Mutational analysis of a minibinder against a GTP pyrophosphokinase

The target was a GTP pyrophosphokinase from Gammaproteobacteria: MKMNEWLTRALAVAIEAHEGQLDKGGYPYILHPLRMMHEARTMPLKIVALLHDVLEESEYTVTKLREKGFPEEILDAVVAITRESEENYEDYIVRVSQNELAREVKLTDLRDNLNLARLRKLDQADIQRIERYHRALQYLTTL

The starting design was a 68-residue minibinder: MRRAERAEAYRRLLRELIEALERLERQVDRQASRSSRRARDPEFRRHKRELRLVLAYVRYLAREAEEQ

Predicted structure:
Amino acid sequence: MKMNEWLTRALAVAIEAHEGQLDKGGYPYILHPLRMMHEARTMPLKIVALLHDVLEESEYTVTKLREKGFPEEILDAVVAITRESEENYEDYIVRVSQNELAREVKLTDLRDNLNLARLRKLDQADIQRIERYHRALQYLTTL
Amino acid sequence: MRRAERAEAYRRLLRELIEALERLERQVDRQASRSSRRARDPEFRRHKRELRLVLAYVRYLAREAEEQ
């Protein structure tokens, strides 16, 4: 299967998975993975960026993604970047750091989430989240 | 799946993607008209540019797939 067919399939999966989901500004959530896909430099990174929240935010499973024909390298990265429900965040970031595709996609994810221009006001929960993301970004950048 | 059936399924996927992306573009336009007194929201421009680039690419793939 050609890489543009995998990318096209990843687009379809991501659009379906995030249908009806909105960001804090009321824009479609899918725009976040689309921006990340555009910034990614390689086809594997683009595909992982598109799929990076699919396991967490939808009924898709690793088995369903495998049935779509995605190679194990892609699936491993998508699993690595998906935080488990009881996983400590710092432990999650360490686990992400151990997969090259997941690390690169997570850096893009953190940079997009730290774009403060999207926030009108910062409450205390926002400040705590920004601090957490900044620590994760510093950790993944200095490896 | 047979080669001809795979090619037709791929063409259907591309057409469906175009329709979905066009719906997203309209949704972004609608949200922008509600959310600001100022029409020059930087997030709106970024969202529109992103959707236009993706849509152009998928339309290119669809044309290529139809020419086979």

The site combined a largely nonpolar target surface (L7, T8, L11, A12, I15, L31), an adjoining target loop (G25 to P28) and a charged target patch (R35, D112, R118). Binder helix 1 ran from target T8 to the loop, while helix 3 reached from the charged patch to target N4. Below, residues belong to the binder unless marked as the target's, and the template is the best design so far. All structures and outcomes were computed, and none was measured.

1. F44H was predicted to strengthen binding and gave the new template. Both side chains at this helix 3 position only grazed target Y27, so the contacts did not explain the gain.

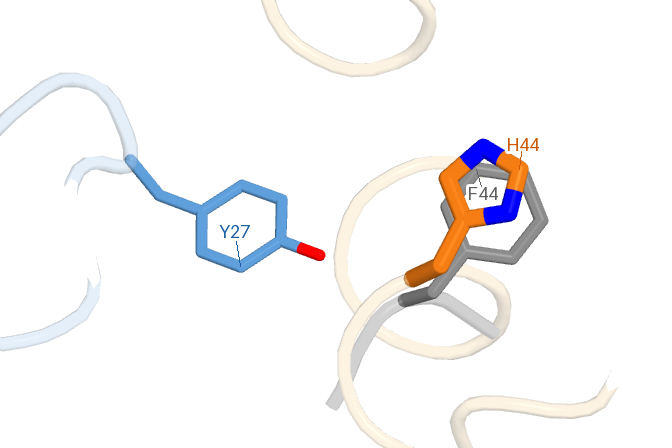
F44H beside target Y27, with the old side chain gray, the new one orange and the target blue. Here and below, any dashes link polar atoms that lie close in one sampled model; the discussion ignores those that don't recur across predictions.

2. Y57I+V58Y sent computed binding sharply down. On helix 3, Y57 had hydrogen-bonded to target N4 and rested against target L7, whereas I57 made no steady contact. The larger Y58 reached target T8 and L11, but L14 lost its contact with target T8, suggesting crowding.

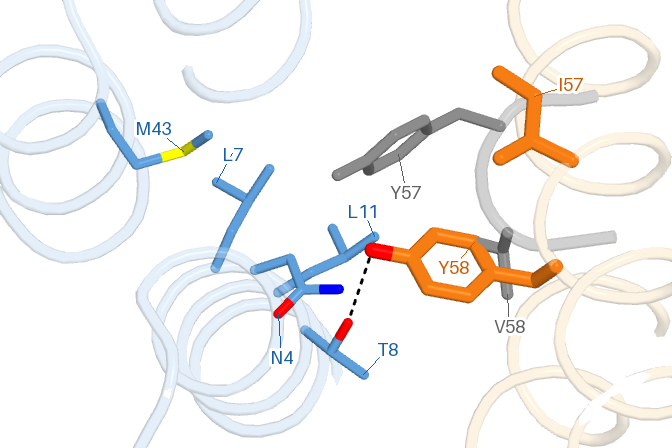
Y57I+V58Y with target N4, L7, T8 and L11.

3. Y10M+H47N+Y60E left computed binding about the same, and the template was kept. M10 on helix 1 preserved the contacts with target E5 and T8. N47 on helix 3 traded contact with target Y27 for a hydrogen bond to target R35, while position 60 stayed off the interface.

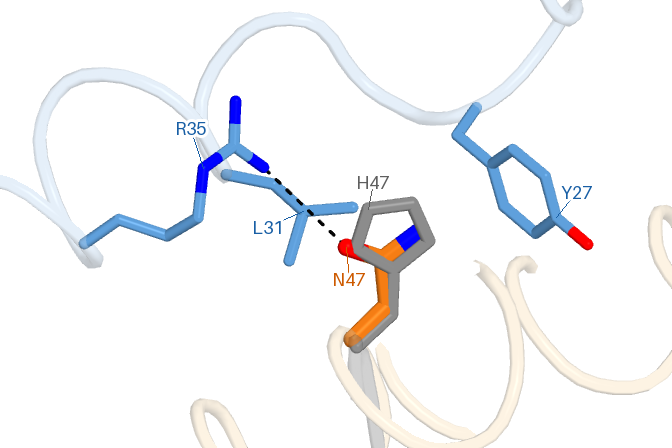
H47N with target Y27, L31 and R35.

4. E50H+L51F made a far poorer predicted binder. H50 still touched target R35, but without a negative charge to complement it. F51 extended from target L31 to target L34, and D41 lost its hydrogen bond to target Y27. The added rings may have shifted helix 3, although neither mutation was tested alone.

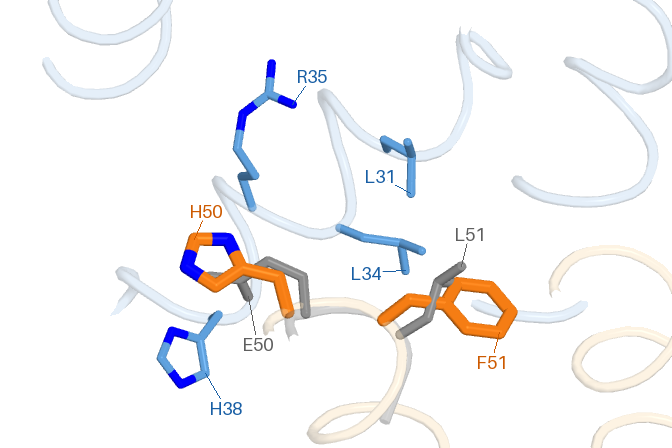
E50H+L51F with target L31, L34, R35 and H38.

5. Y57I alone was predicted to weaken binding. The contacts with target N4 and L7 again disappeared, probably because isoleucine lacks tyrosine's reach. The loss was smaller than in design 2, implying that V58Y had done further harm there.

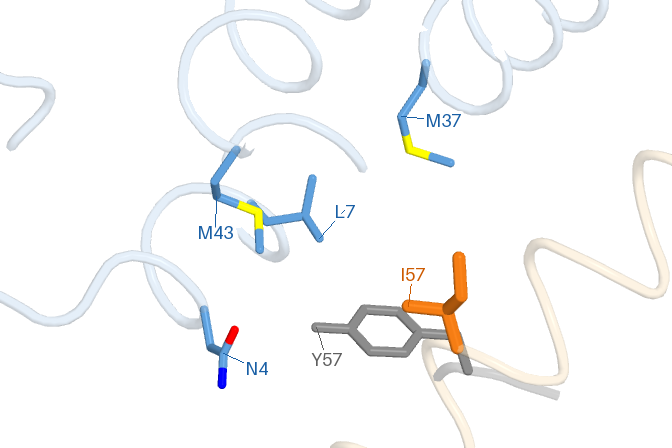
Y57I with target N4, L7, M37 and M43.

6. With L17R+L53M, computed binding went far down, and the binder could not be placed reliably. L17 on helix 1 had nestled among target T8, L11 and A12, and L53 on helix 3 had leaned on target H38. Forcing a long, charged arginine into the nonpolar site was a plausible cause, but no new contacts were available to support this.

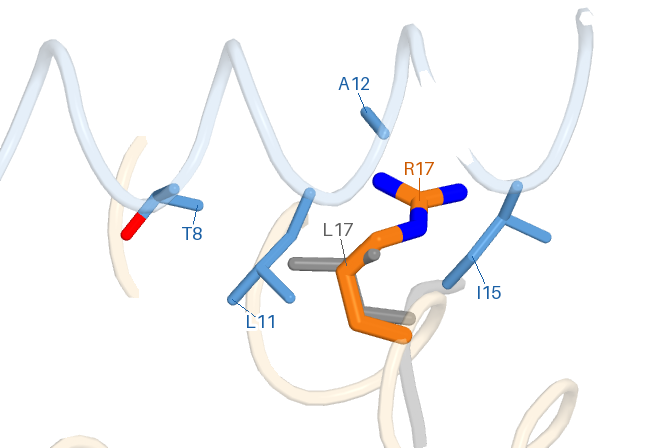
L17R with target T8, L11, A12 and I15.

7. Q31M+H47N+E50T gave a better predicted binder, and all three mutations joined F44H in the template. M31 on helix 1 stayed against target Y27 but gave up the hydrogen bond to the backbone of target G25, which R38 now supplied. N47 hydrogen-bonded to target R35, and the compact T50 added contact with target L34. H47N had also appeared in the neutral design 3, and no single mutation could be credited.

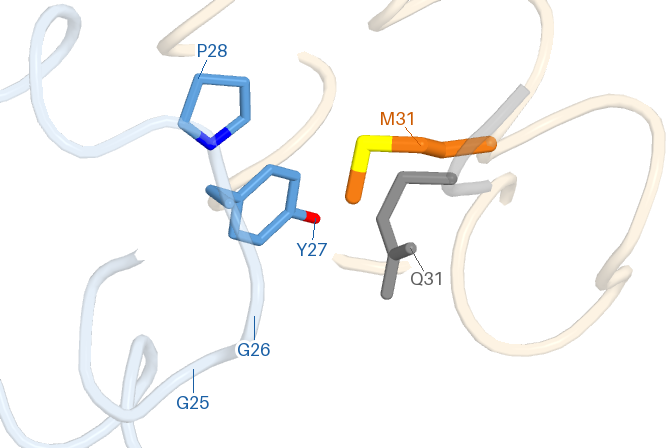
Q31M with target G25, G26, Y27 and P28.

8. Computed binding went down with M31T+E43W+N47L. T31 still met target Y27. On helix 3, W43 forfeited salt bridges to target R35 and R118 and a hydrogen bond to target N115, while L47 could not hydrogen-bond to target R35. Nonpolar side chains may have suited this charged patch poorly, though the effects were not separated.

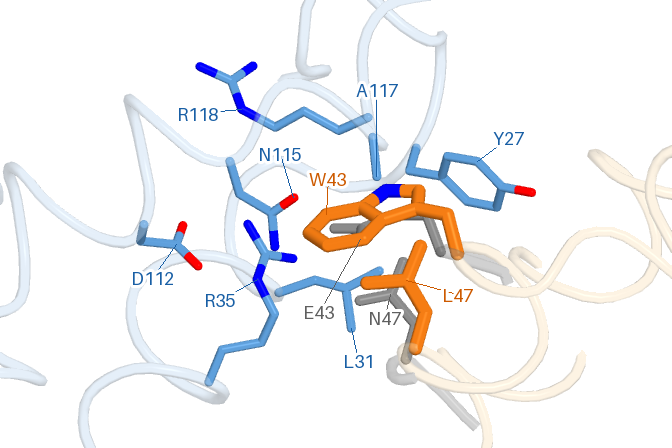
E43W+N47L with target Y27, L31, R35, N115 and R118.

9. L13D+R46T+L51I had little effect on computed binding and was not retained. D13 on helix 1 let go of target T8 and R9, while I51 kept contact with target L31. On helix 3, T46 lost salt bridges to target E39 and D112 but also removed a positive charge near target R35 and R118, changes that may have offset each other.

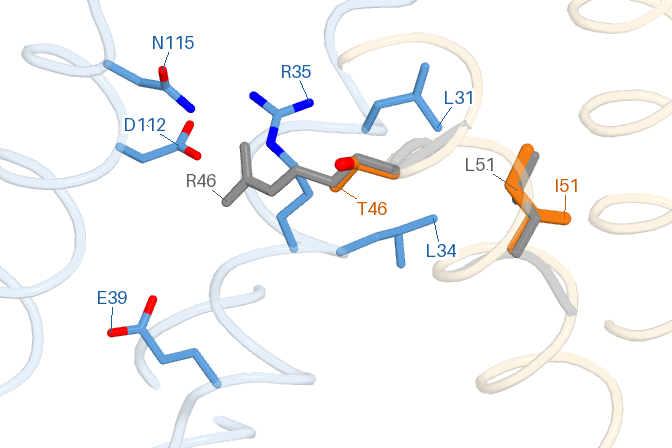
R46T+L51I with target L31, R35, E39 and D112.

10. R46E+L53R+L61Q, all on helix 3, produced a comparable predicted binder, so the template stood. E46 paired with target R118 in place of target E39 and D112. R53 hydrogen-bonded to target H38, and Q61 to target N4. These polar contacts perhaps only repaid the cost of displacing water.

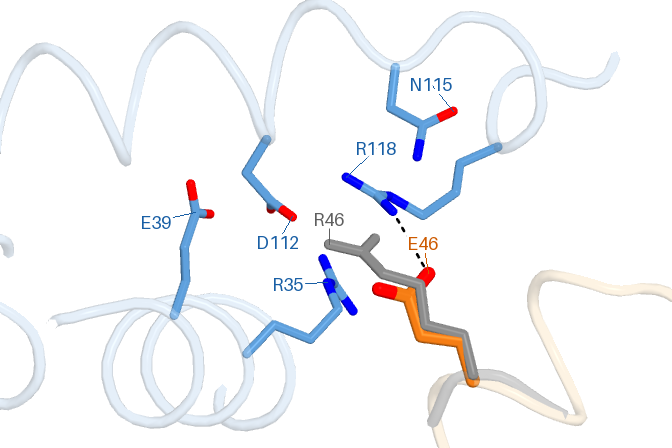
R46E with target R35, E39, D112 and R118.

11. L13I+D41E was predicted to leave binding essentially unchanged and was set aside. I13 kept contact with target T8 but not target R9. In the loop before helix 3, E41 lost the hydrogen bond to target Y27, suggesting that this bond was dispensable.

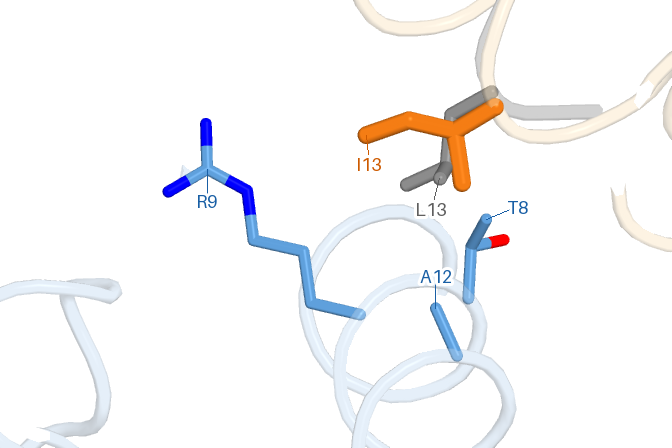
L13I with target T8, R9 and A12.

12. V28A+Q68E yielded a poorer predicted binder. On helix 1, alanine no longer reached target P28 as valine had. Position 68 made no steady contact in either form, so the smaller side chain at 28 was the likelier cause.

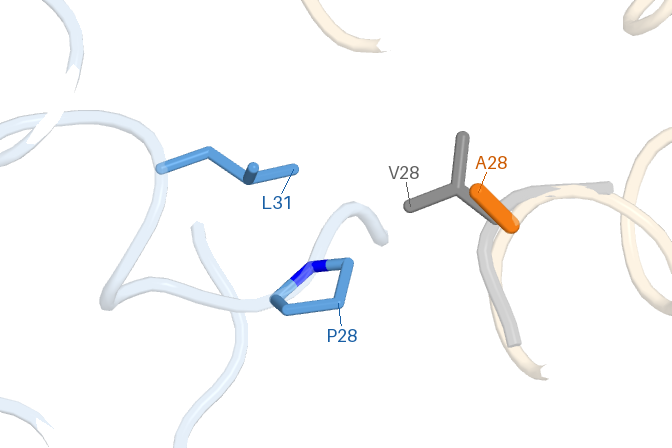
V28A with target P28 and L31.

13. L17F was predicted to weaken binding greatly. The ring kept the contacts with target T8, L11 and A12 and added target I15. However, L21 parted from target I15, L13 parted from target R9, and Y57 lost its hydrogen bond to target N4. Phenylalanine appeared too bulky to fit without disturbing the surrounding interface.

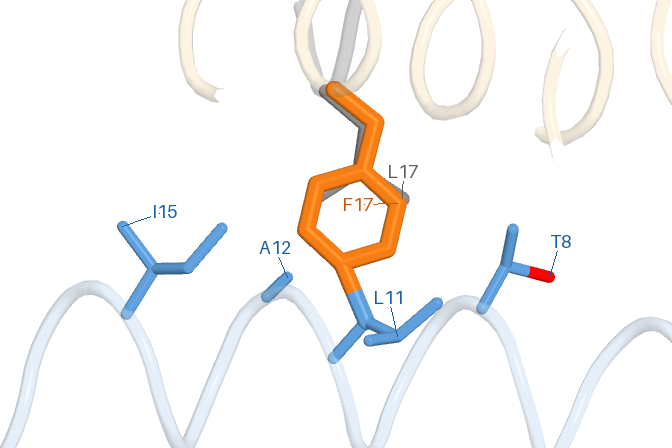
L17F with target T8, L11, A12 and I15.

14. With E43A, computed binding held about level, and the template remained. Alanine touched only target Y27, abandoning the salt bridges to target R35 and R118 and the hydrogen bond to target N115. Those interactions apparently contributed little overall, so their loss alone was unlikely to explain design 8.

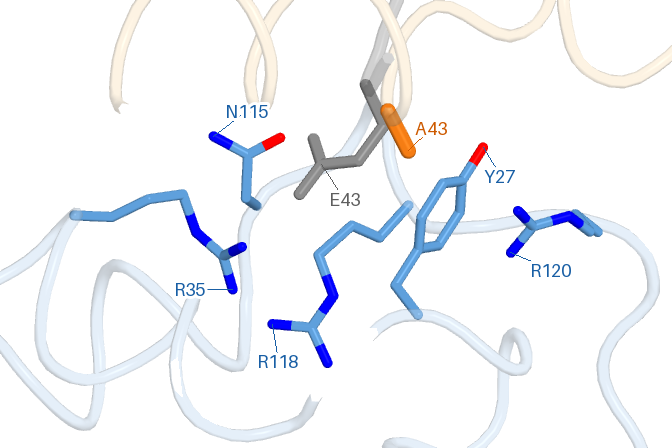
E43A with target Y27, R35, N115 and R118.

15. A20V+D41P lowered computed binding. V20 on helix 1 still met target I15, but L21 no longer did. P41 lost the hydrogen bond to target Y27, and R38 its bond to target G25. Since design 11 had tolerated losing the bond from position 41, crowding by valine or a loop constrained by proline seemed more likely explanations.

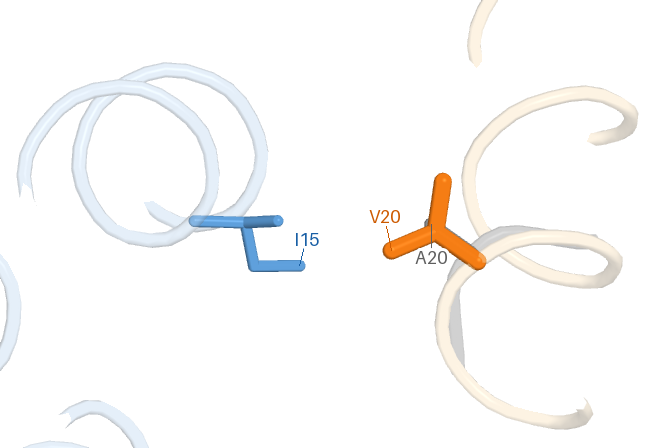
A20V with target I15.

16. Q27R made no clear difference to predicted binding and was not carried forward. Both side chains lay against target P28 from helix 1, presumably through their aliphatic stems, and the added charge found no partner.

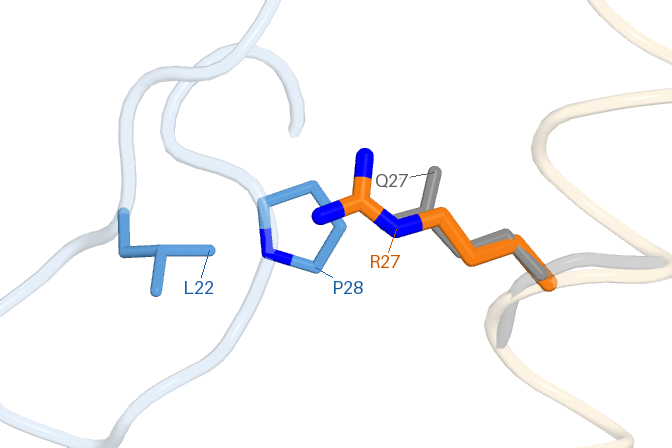
Q27R with target L22 and P28.

17. Computed binding went up with L17V+L61F, which became the template. V17 kept contact with target L11 and A12 while releasing target T8, and F61 reached target L7 as well as target N4. Y57 exchanged its hydrogen bond to target N4 for contact with target M37, and L24 gained target L31. The helices may have settled more snugly, but neither mutation was isolated.

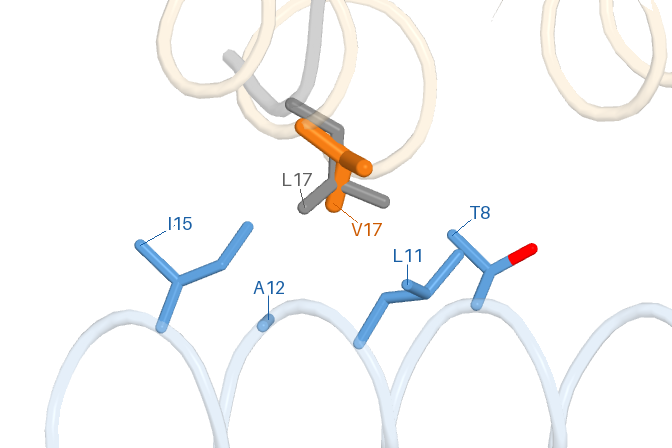
L17V with target T8, L11, A12 and I15.

Design 17 was the best overall. It carried L17V+Q31M+F44H+H47N+E50T+L61F, had a confidently modelled interface and was a far better predicted binder than the start: MRRAERAEAYRRLLREVIEALERLERQVDRMASRSSRRARDPEHRRNKRTLRLVLAYVRYFAREAEEQ

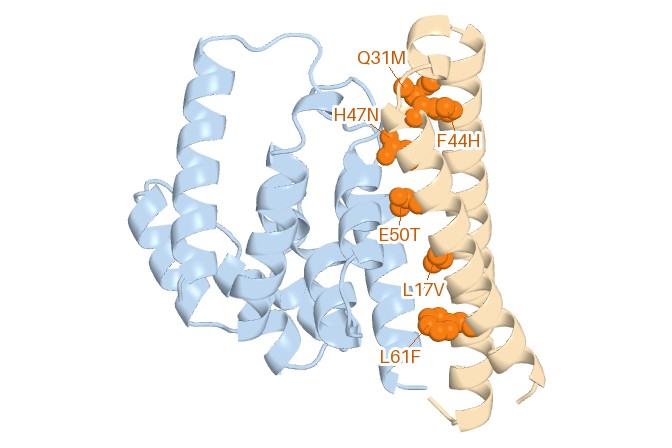
The final complex, with the target pale blue, the binder pale orange and the mutated side chains as orange spheres.

The predictions favored a closely fitted nonpolar face on helix 1: a modest aliphatic residue at 17 against target L11 and A12, A20 and L21 against target I15, and L24 against target P28, I30 and L31. Valine seemed preferable to alanine at 28, although its contact was absent from the final model. On helix 3, they favored tyrosine at 57 near target L7 and M37, and histidine at 44 for reasons that remained unclear. F61 against target L7, M31 against target Y27, and the small polar N47 and T50 beside target R35 were favored only as parts of combinations.

Salt bridges from positions 43 and 46 appeared optional, and positions 13 and 27 tolerated the changes tried. The predictions argued against an aromatic ring at 17 and isoleucine at 57. Less directly, combined mutations argued against a charge at 17, added bulk at 20, 50, 51 or 58, proline at 41, and large nonpolar residues facing the target's charged patch.